Nanobody design against an Acidobacteriota FeoA-like domain

This site asked a binder to cover a leucine-rich helical surface and pair with the exposed backbone of a neighboring strand, all within a rim of charged side chains. The target was a ferrous iron transporter FeoA-like domain-containing protein from unclassified Acidobacteriota. Every structure and effect described here was predicted, and no binding measurements were involved.

Target sequence: MEPQPDENRQGSEAGIRLVQLGRGDRGRMAAAELERDECQLLHALGLTDRCLLKVCKQGDPCIVQVRATRIGISQRLAERILVVPAESE

Starting nanobody: QVQLVESGGGSVQAGGSLRLSCAASGSISSIKVLGWFRQAPGKEREGVAALYIEVNVPYYANSVKGRFTVSLDNAKNTVYLQMNSLKPEDTALYYCAAAREIIVDPGYAEYIDYWGQGTQVTVSA

Predicted complex (target, then binder):
Amino acid sequence: MEPQPDENRQGSEAGIRLVQLGRGDRGRMAAAELERDECQLLHALGLTDRCLLKVCKQGDPCIVQVRATRIGISQRLAERILVVPAESE
Amino acid sequence: QVQLVESGGGSVQAGGSLRLSCAASGSISSIKVLGWFRQAPGKEREGVAALYIEVNVPYYANSVKGRFTVSLDNAKNTVYLQMNSLKPEDTALYYCAAAREIIVDPGYAEYIDYWGQGTQVTVSA
Repeated sequence: MEPQPDENRQGSEAGIRLVQLGRGDRGRMAAAELERDECQLLHALGLTDRCLLKVCKQGDPCIVQVRATRIGISQRLAERILVVPAESE
Repeated sequence: QVQLVESGGGSVQAGGSLRLSCAASGSISSIKVLGWFRQAPGKEREGVAALYIEVNVPYYANSVKGRFTVSLDNAKNTVYLQMNSLKPEDTALYYCAAAREIIVDPGYAEYIDYWGQGTQVTVSA
């Protein structure tokens, strides 16, 4: 029995890139492959571990809503942010 | 409306220091980010430093980290850029910039709502 590539299609709950969410989708912050000062800035702005965000606009920048605040995230950073998709609401 | 007035530019030799100032006036309570961009001849305008005001966190372009410091004097509504250990590559027209929206990564000129007129910094070898 050998592992098959279809595991990649089933693994989206473990985390996907922020840039892979669609407009209106929600996700919880999982991990970031960013420099320490970039992570500290995101954390200070409210993008903490497991925080819920909603994608308002994809692109460069990606606009997300965190609680009552809209935050633009450059494509360069958004490509390195992992989220776990969440249900709407 | 917000007006931004820069000062402090000039000519210095490599290794020298300059301090830029930007006085903000008008509807400044709406501003979330204050910072500095620069444009060298033949190049696109690039972000240099930003201060995310509500959290009081600075962010710097890699090329200036450790040499430049951004700060804000709330009483005077004035943002400063202290530039130390200047290099010829720092020669540019420096613009004060203000945004009403928070954009992480200070290079996003498209989301800047207000610009100053610019102040020239020239660093000779």

Numbering runs sequentially along each chain, without an antibody scheme. At the start, the binder's CDR2 lay against the target helix bearing Leu41, Ala44 and Leu45, while CDR3 made backbone hydrogen bonds to the target's Gly72. Each variant was built on, and compared with, the best design so far, called the incumbent.

1. Ile53Val shortened a CDR2 side chain that had no steady contact with the target. The substitution was computed to be neutral and was not kept. Valine made no steady contact either, so the lost methyl group probably mattered little.

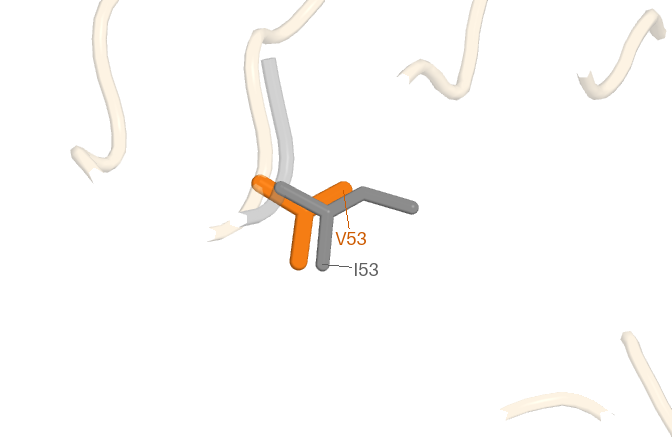
Ile53Val has no target residue near enough to draw; in the close-ups, old side chains are gray, new ones orange and target residues blue. Throughout, dashed lines are the polar contacts of just the one model drawn; the text counts only contacts that most of the models share.

2. Val57Tyr and Tyr59His in CDR2 came with Ala99Gln in CDR3. Val57 had touched the target's Leu41, Tyr59 had touched Leu41 and hydrogen-bonded to Glu38, and Ala99 had no steady contact. The combination was computed to be favorable and became the incumbent. Tyr57 covered the target's Leu41 and Ala44, His59 only grazed Asp37 and Leu41, and Gln99 made no steady contact. Broader coverage of the helix may have helped, but no single substitution could be credited.

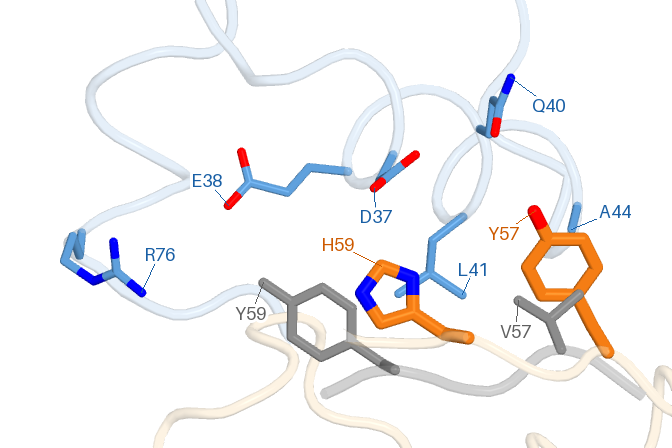
Val57Tyr and Tyr59His with target residues Asp37, Glu38, Leu41 and Ala44.

3. Val104Ile and Asp105Pro altered CDR3. Val104 had met the target's Leu41 and Leu42, with backbone hydrogen bonds to Gly72 and Ser74. Asp105 had touched Leu77, hydrogen-bonded to Ser74 and formed a salt bridge with Arg76. This pair was computed to be favorable and was carried forward. Ile104 kept the backbone bonds and also reached the target's Leu45, Ile71 and Leu77, while Pro105 touched only Leu77. Fuller nonpolar packing and a stiffer loop plausibly outweighed the lost polar contacts.

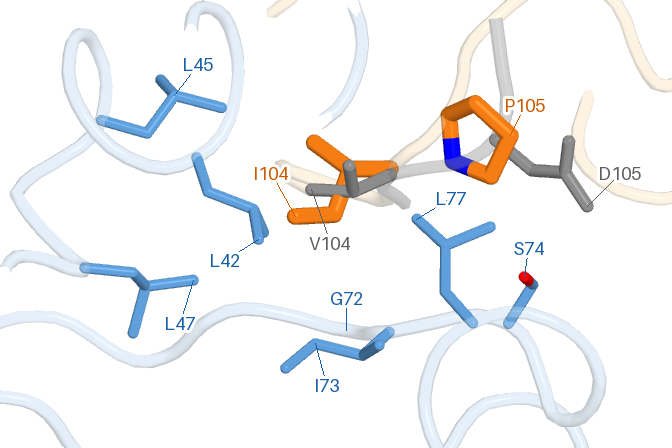
Val104Ile and Asp105Pro with target residues Leu42, Leu45, Gly72, Ser74 and Leu77.

4. Pro105Asp returned aspartate to the position resting on the target's Leu77. It was computed to be strongly unfavorable, and proline stayed. The bonds to the target's Ser74 and Arg76 reappeared, but the binder's Ile102 lost Ile71. This isolated proline's value: its ring probably shaped the loop, and an exposed salt bridge may not have repaid the cost of stripping water from the carboxylate.

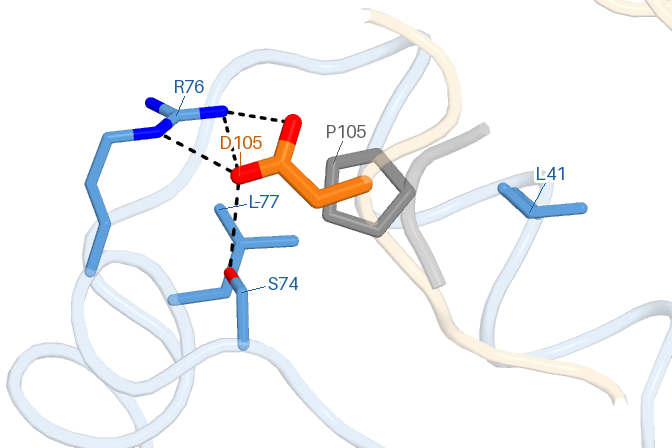
Pro105Asp with target residues Ser74, Arg76 and Leu77.

5. Ile103Gln placed an amide where the CDR3 isoleucine had lain against the target's Pro61 and Gly72. The computed effect was neutral, leaving the incumbent in place. Gln103 touched Gly72 but not Pro61, suggesting that this side chain contributed little.

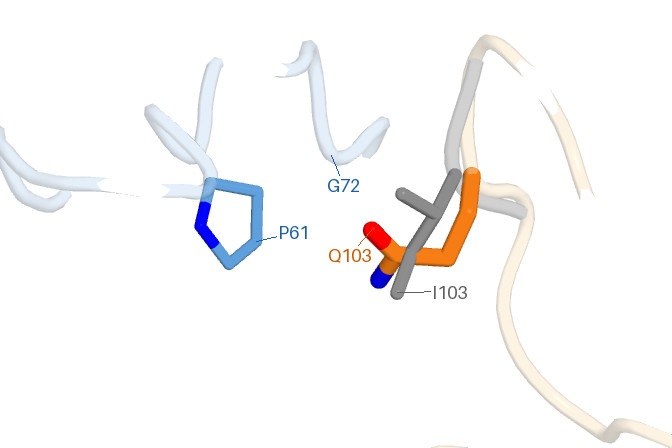
Ile103Gln with target residues Pro61 and Gly72.

6. Ile102Asn was paired with Pro106Phe in CDR3. Ile102 had contacted the target's Leu45 and Ile71 and made a backbone hydrogen bond to Gly72, whereas Pro106 had only brushed Leu41. The variant was computed to be highly unfavorable and was dropped. It could not be placed reliably on the target, so contacts offered no explanation. Either polarity at 102 or loss of proline's constraint could have been responsible.

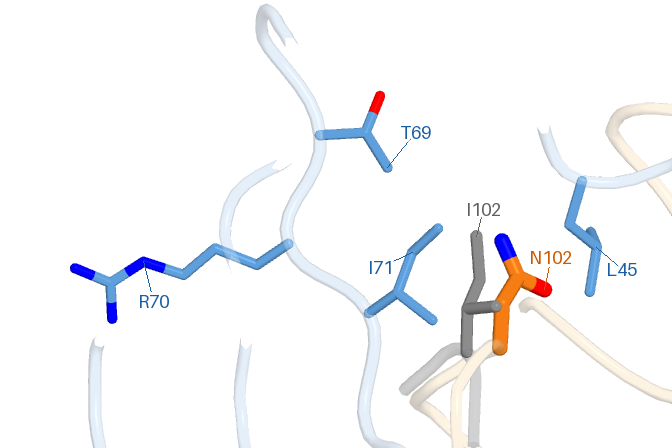
Ile102Asn, laid onto the earlier design's pose, with target residues Leu45, Arg70 and Ile71.

7. Tyr52Phe, Tyr57His and Tyr111Phe replaced tyrosines in CDR2 and CDR3. Tyr52 had touched the target's Leu41 and Leu45, Tyr57 had touched Leu41 and Ala44, and Tyr111 had met Pro61 and hydrogen-bonded to Asp60. Together they were computed to be neutral and were not adopted. Phe52 kept only Leu41, His57 added the target's Gln40, and Phe111 kept Pro61 without the hydrogen bond. The hydroxyls appeared dispensable, although opposing effects could have canceled.

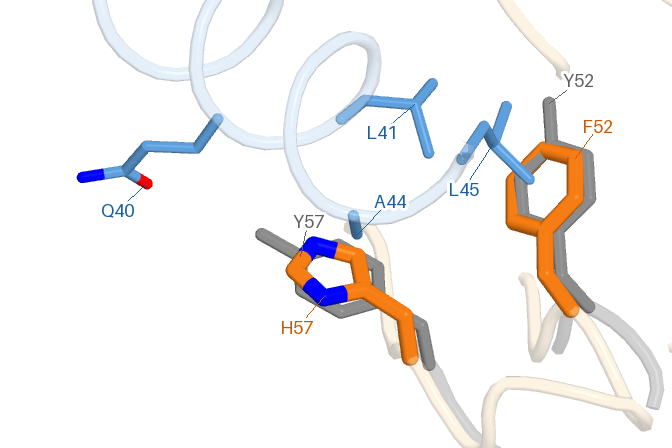
Tyr52Phe and Tyr57His with target residues Gln40, Leu41, Ala44 and Leu45.

8. Pro105Arg put a long, positive side chain where proline had met the target's Leu77. The result was computed to be strongly unfavorable, and the incumbent stood. The pose shifted, with Arg105 meeting the target's Glu33 and Leu34 and forming a salt bridge to Glu35. The binder's Ile104 lost its backbone bond to Ser74, and Ile102 lost Ile71. As with aspartate, a salt bridge apparently could not replace proline's fit.

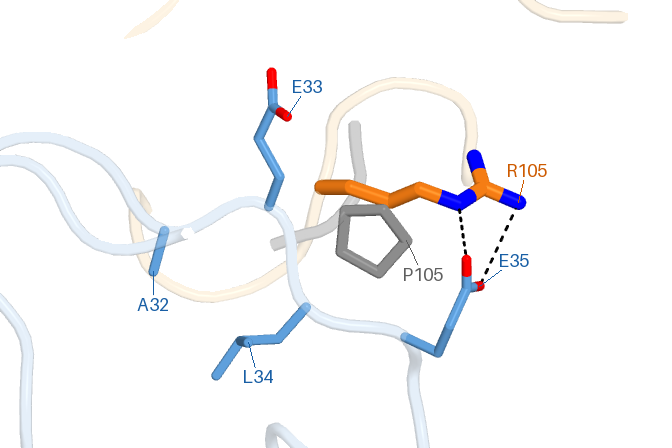
Pro105Arg, with the old binder laid onto the new pose, beside target residues Glu33, Leu34 and Glu35.

9. Ile102Lys and Tyr111Phe changed the residue against the target's Leu45 and Ile71 and the one against Asp60 and Pro61, respectively. Computed to be very unfavorable, the pair was discarded. Lys102 kept the backbone bond to Gly72 but lost both nonpolar contacts, while Phe111 still touched Asp60 and Pro61. Since Phe111 had been tolerated in variant 7, the likelier cause was lysine's charge at a hydrophobic patch.

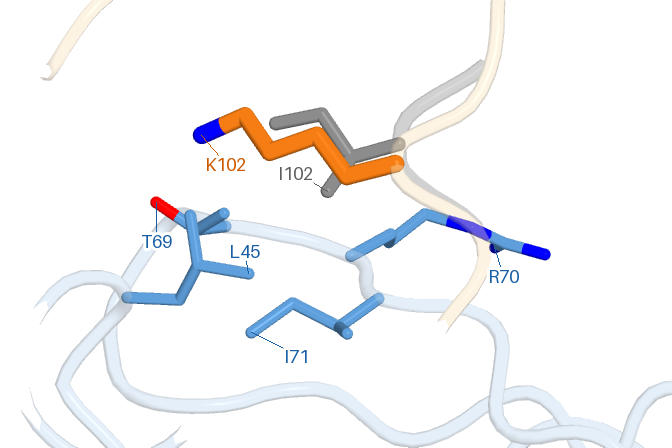
Ile102Lys with target residues Leu45, Arg70 and Ile71.

10. Ile102Leu moved the branch point of the same side chain beside the target's Leu45 and Ile71. It was computed to be neutral, so isoleucine remained. Leu102 gave up Leu45 but held Ile71 and the backbone bond to Gly72. Aliphatic character seemed more important here than exact shape.

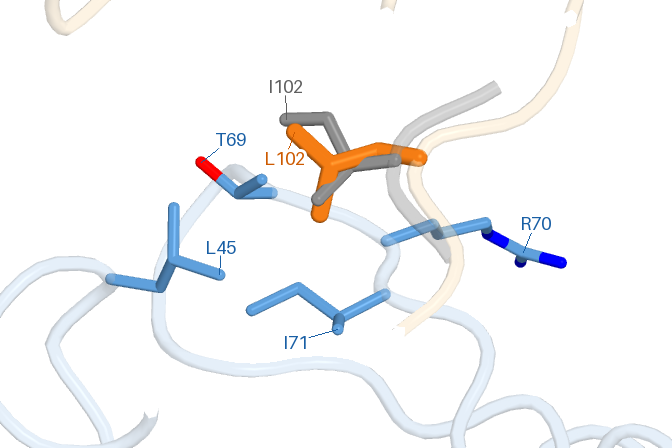
Ile102Leu with target residues Leu45, Arg70 and Ile71.

11. Tyr111Ser removed the ring that had touched the target's Pro61 and hydrogen-bonded to Asp60. This too was computed to be neutral and was not retained. Ser111 had no steady contact, implying that the tyrosine's interactions were peripheral.

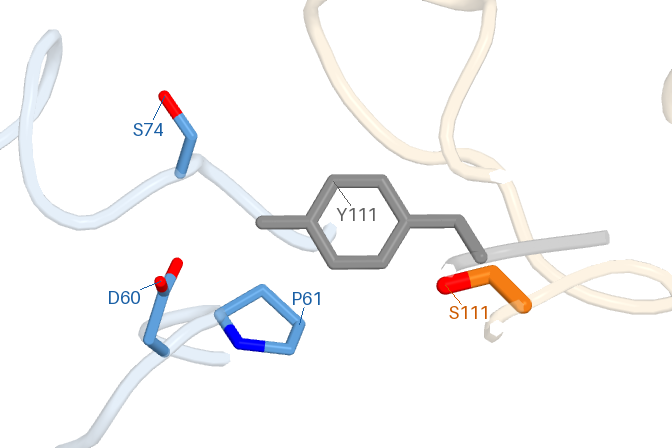
Tyr111Ser with target residues Asp60, Pro61 and Ser74.

12. Tyr52Phe accompanied Ile104Phe. Tyr52 had lain on the target's Leu41 and Leu45, and Ile104 among Leu41, Leu42, Leu45, Ile71 and Leu77. The variant was computed to be unfavorable and was set aside. Phe52 preserved its contacts. Phe104 kept the backbone bonds but traded the target's Leu45 and Ile71 for Glu38, suggesting that a flat ring fitted this pocket poorly.

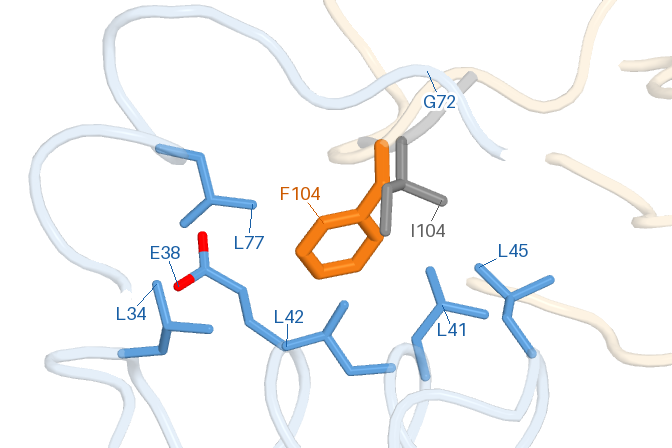
Ile104Phe with target residues Glu38, Leu41, Leu42, Leu45 and Leu77.

13. Tyr57Ile exchanged the CDR2 ring over the target's Leu41 and Ala44 for a branched aliphatic group. The substitution was computed to be favorable and gave a new incumbent. Ile57 touched only Leu41, and the binder's Tyr108 gained contact with the target's Pro61. A compact side chain may have let the loops seat better, though the contacts did not fully explain the gain.

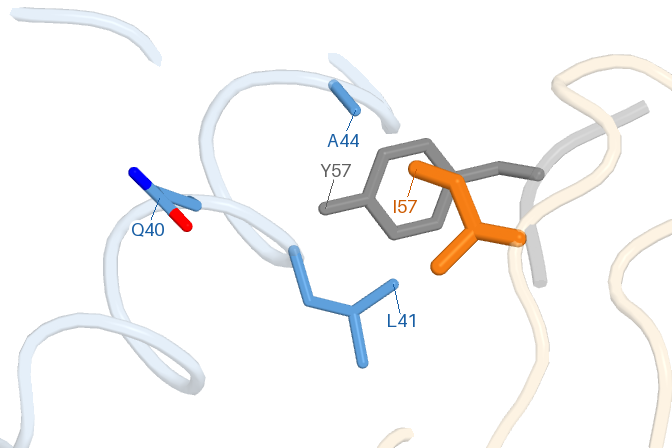
Tyr57Ile with target residues Gln40, Leu41 and Ala44.

14. Ile104Val and Pro105Asp restored the starting residues where isoleucine had met the target's Leu41, Leu42, Leu45 and Ile71, and proline had met Leu77. The reversion was computed to be strongly unfavorable and was rejected. Val104 lost Leu45 and Ile71 while reaching Leu77, and Asp105 regained its bonds to Ser74 and Arg76. Aspartate alone had been very costly in variant 4, so valine's share remained uncertain.

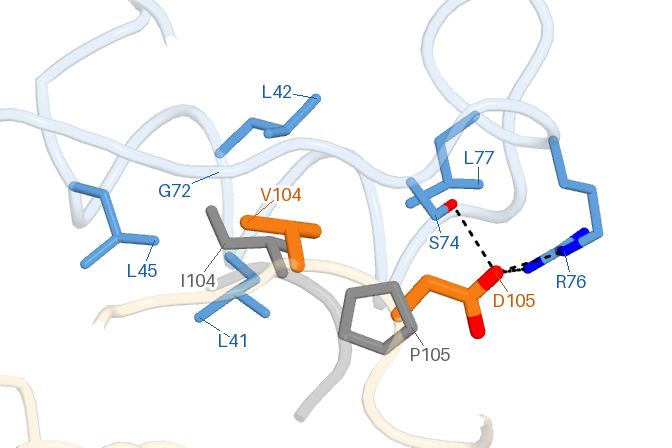
Ile104Val and Pro105Asp with target residues Leu41, Leu42, Leu45, Ser74, Arg76 and Leu77.

15. Ile104Tyr, Tyr108Trp and Tyr111Ser all lay in CDR3. Ile104 had occupied the leucine pocket, Tyr108 had covered the target's Asp60, Pro61 and Ser74 with a hydrogen bond to Asp60, and Tyr111 had touched Pro61. The set was computed to be highly unfavorable, and the incumbent held. Tyr104 exchanged the target's Leu45 and Ile71 for Glu38 and Leu77, Trp108 kept its packing without the hydrogen bond, and Ser111 lost contact. The ring at 104 was again suspect, but Trp108 could have contributed.

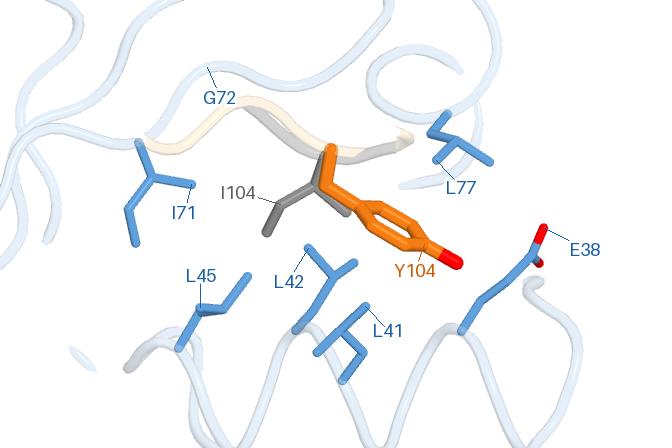
Ile104Tyr with target residues Glu38, Leu41, Leu42, Leu45, Ile71 and Leu77.

16. Ile104Tyr, Tyr108Asn and Tyr111Phe altered the same positions, in the pocket and around the target's Asp60 and Pro61. This combination was also computed to be strongly unfavorable and was not kept. Tyr104 again missed the target's Leu45 and Ile71, Asn108 made no steady contact, and Phe111 stayed on Pro61. Poor pocket fit was a plausible shared cause, though it could not be separated from the loss of Tyr108.

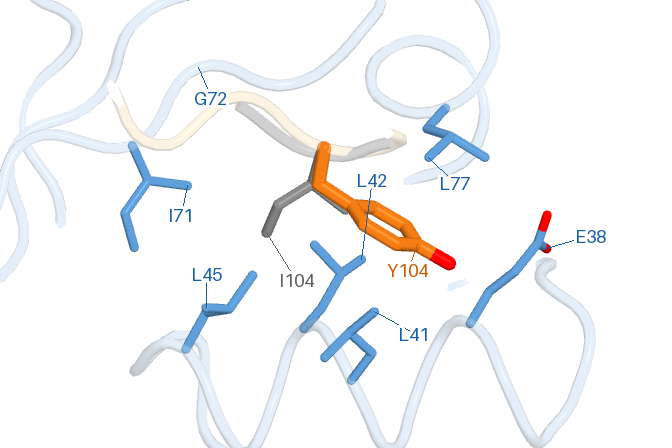
Ile104Tyr in this variant, with target residues Glu38, Leu41, Leu45 and Ile71.

The best design overall was variant 13, which differed from the start by Val57Ile, Tyr59His, Ala99Gln, Val104Ile and Asp105Pro. It was computed to be far more favorable than the start, with a confidently predicted interface.

Final nanobody: QVQLVESGGGSVQAGGSLRLSCAASGSISSIKVLGWFRQAPGKEREGVAALYIEVNIPHYANSVKGRFTVSLDNAKNTVYLQMNSLKPEDTALYYCAAQREIIIPPGYAEYIDYWGQGTQVTVSA

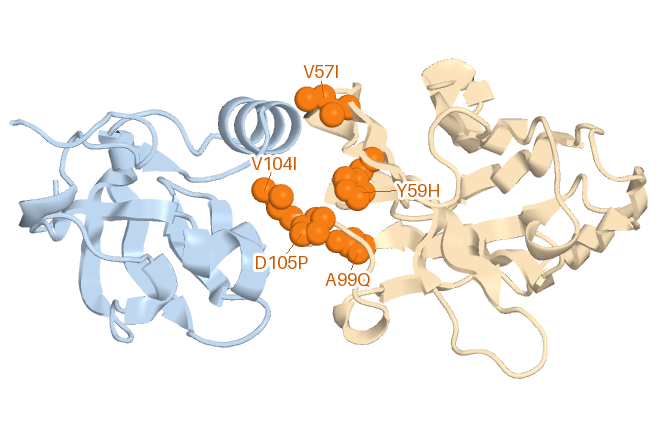
The final complex, with the target pale blue, the binder pale orange and side chains that differ from the start as orange spheres.

The predictions favored a CDR3 whose backbone paired with the target's Gly72 and Ser74 while aliphatic side chains covered the adjacent hydrophobic surface. That meant isoleucine or leucine at binder position 102 against Ile71, isoleucine at 104 among Leu41, Leu42, Leu45 and Ile71, and proline at 105 against Leu77. In CDR2, they preferred isoleucine to tyrosine at 57, beside the target's Leu41. The binder's Tyr108 covered Asp60 and Pro61 but was never changed alone, whereas positions 53, 103 and 111 tolerated the replacements tried. The predictions argued against charge at 105, even when it formed a salt bridge, and, less directly, against polar residues at 102 and aromatic rings at 104.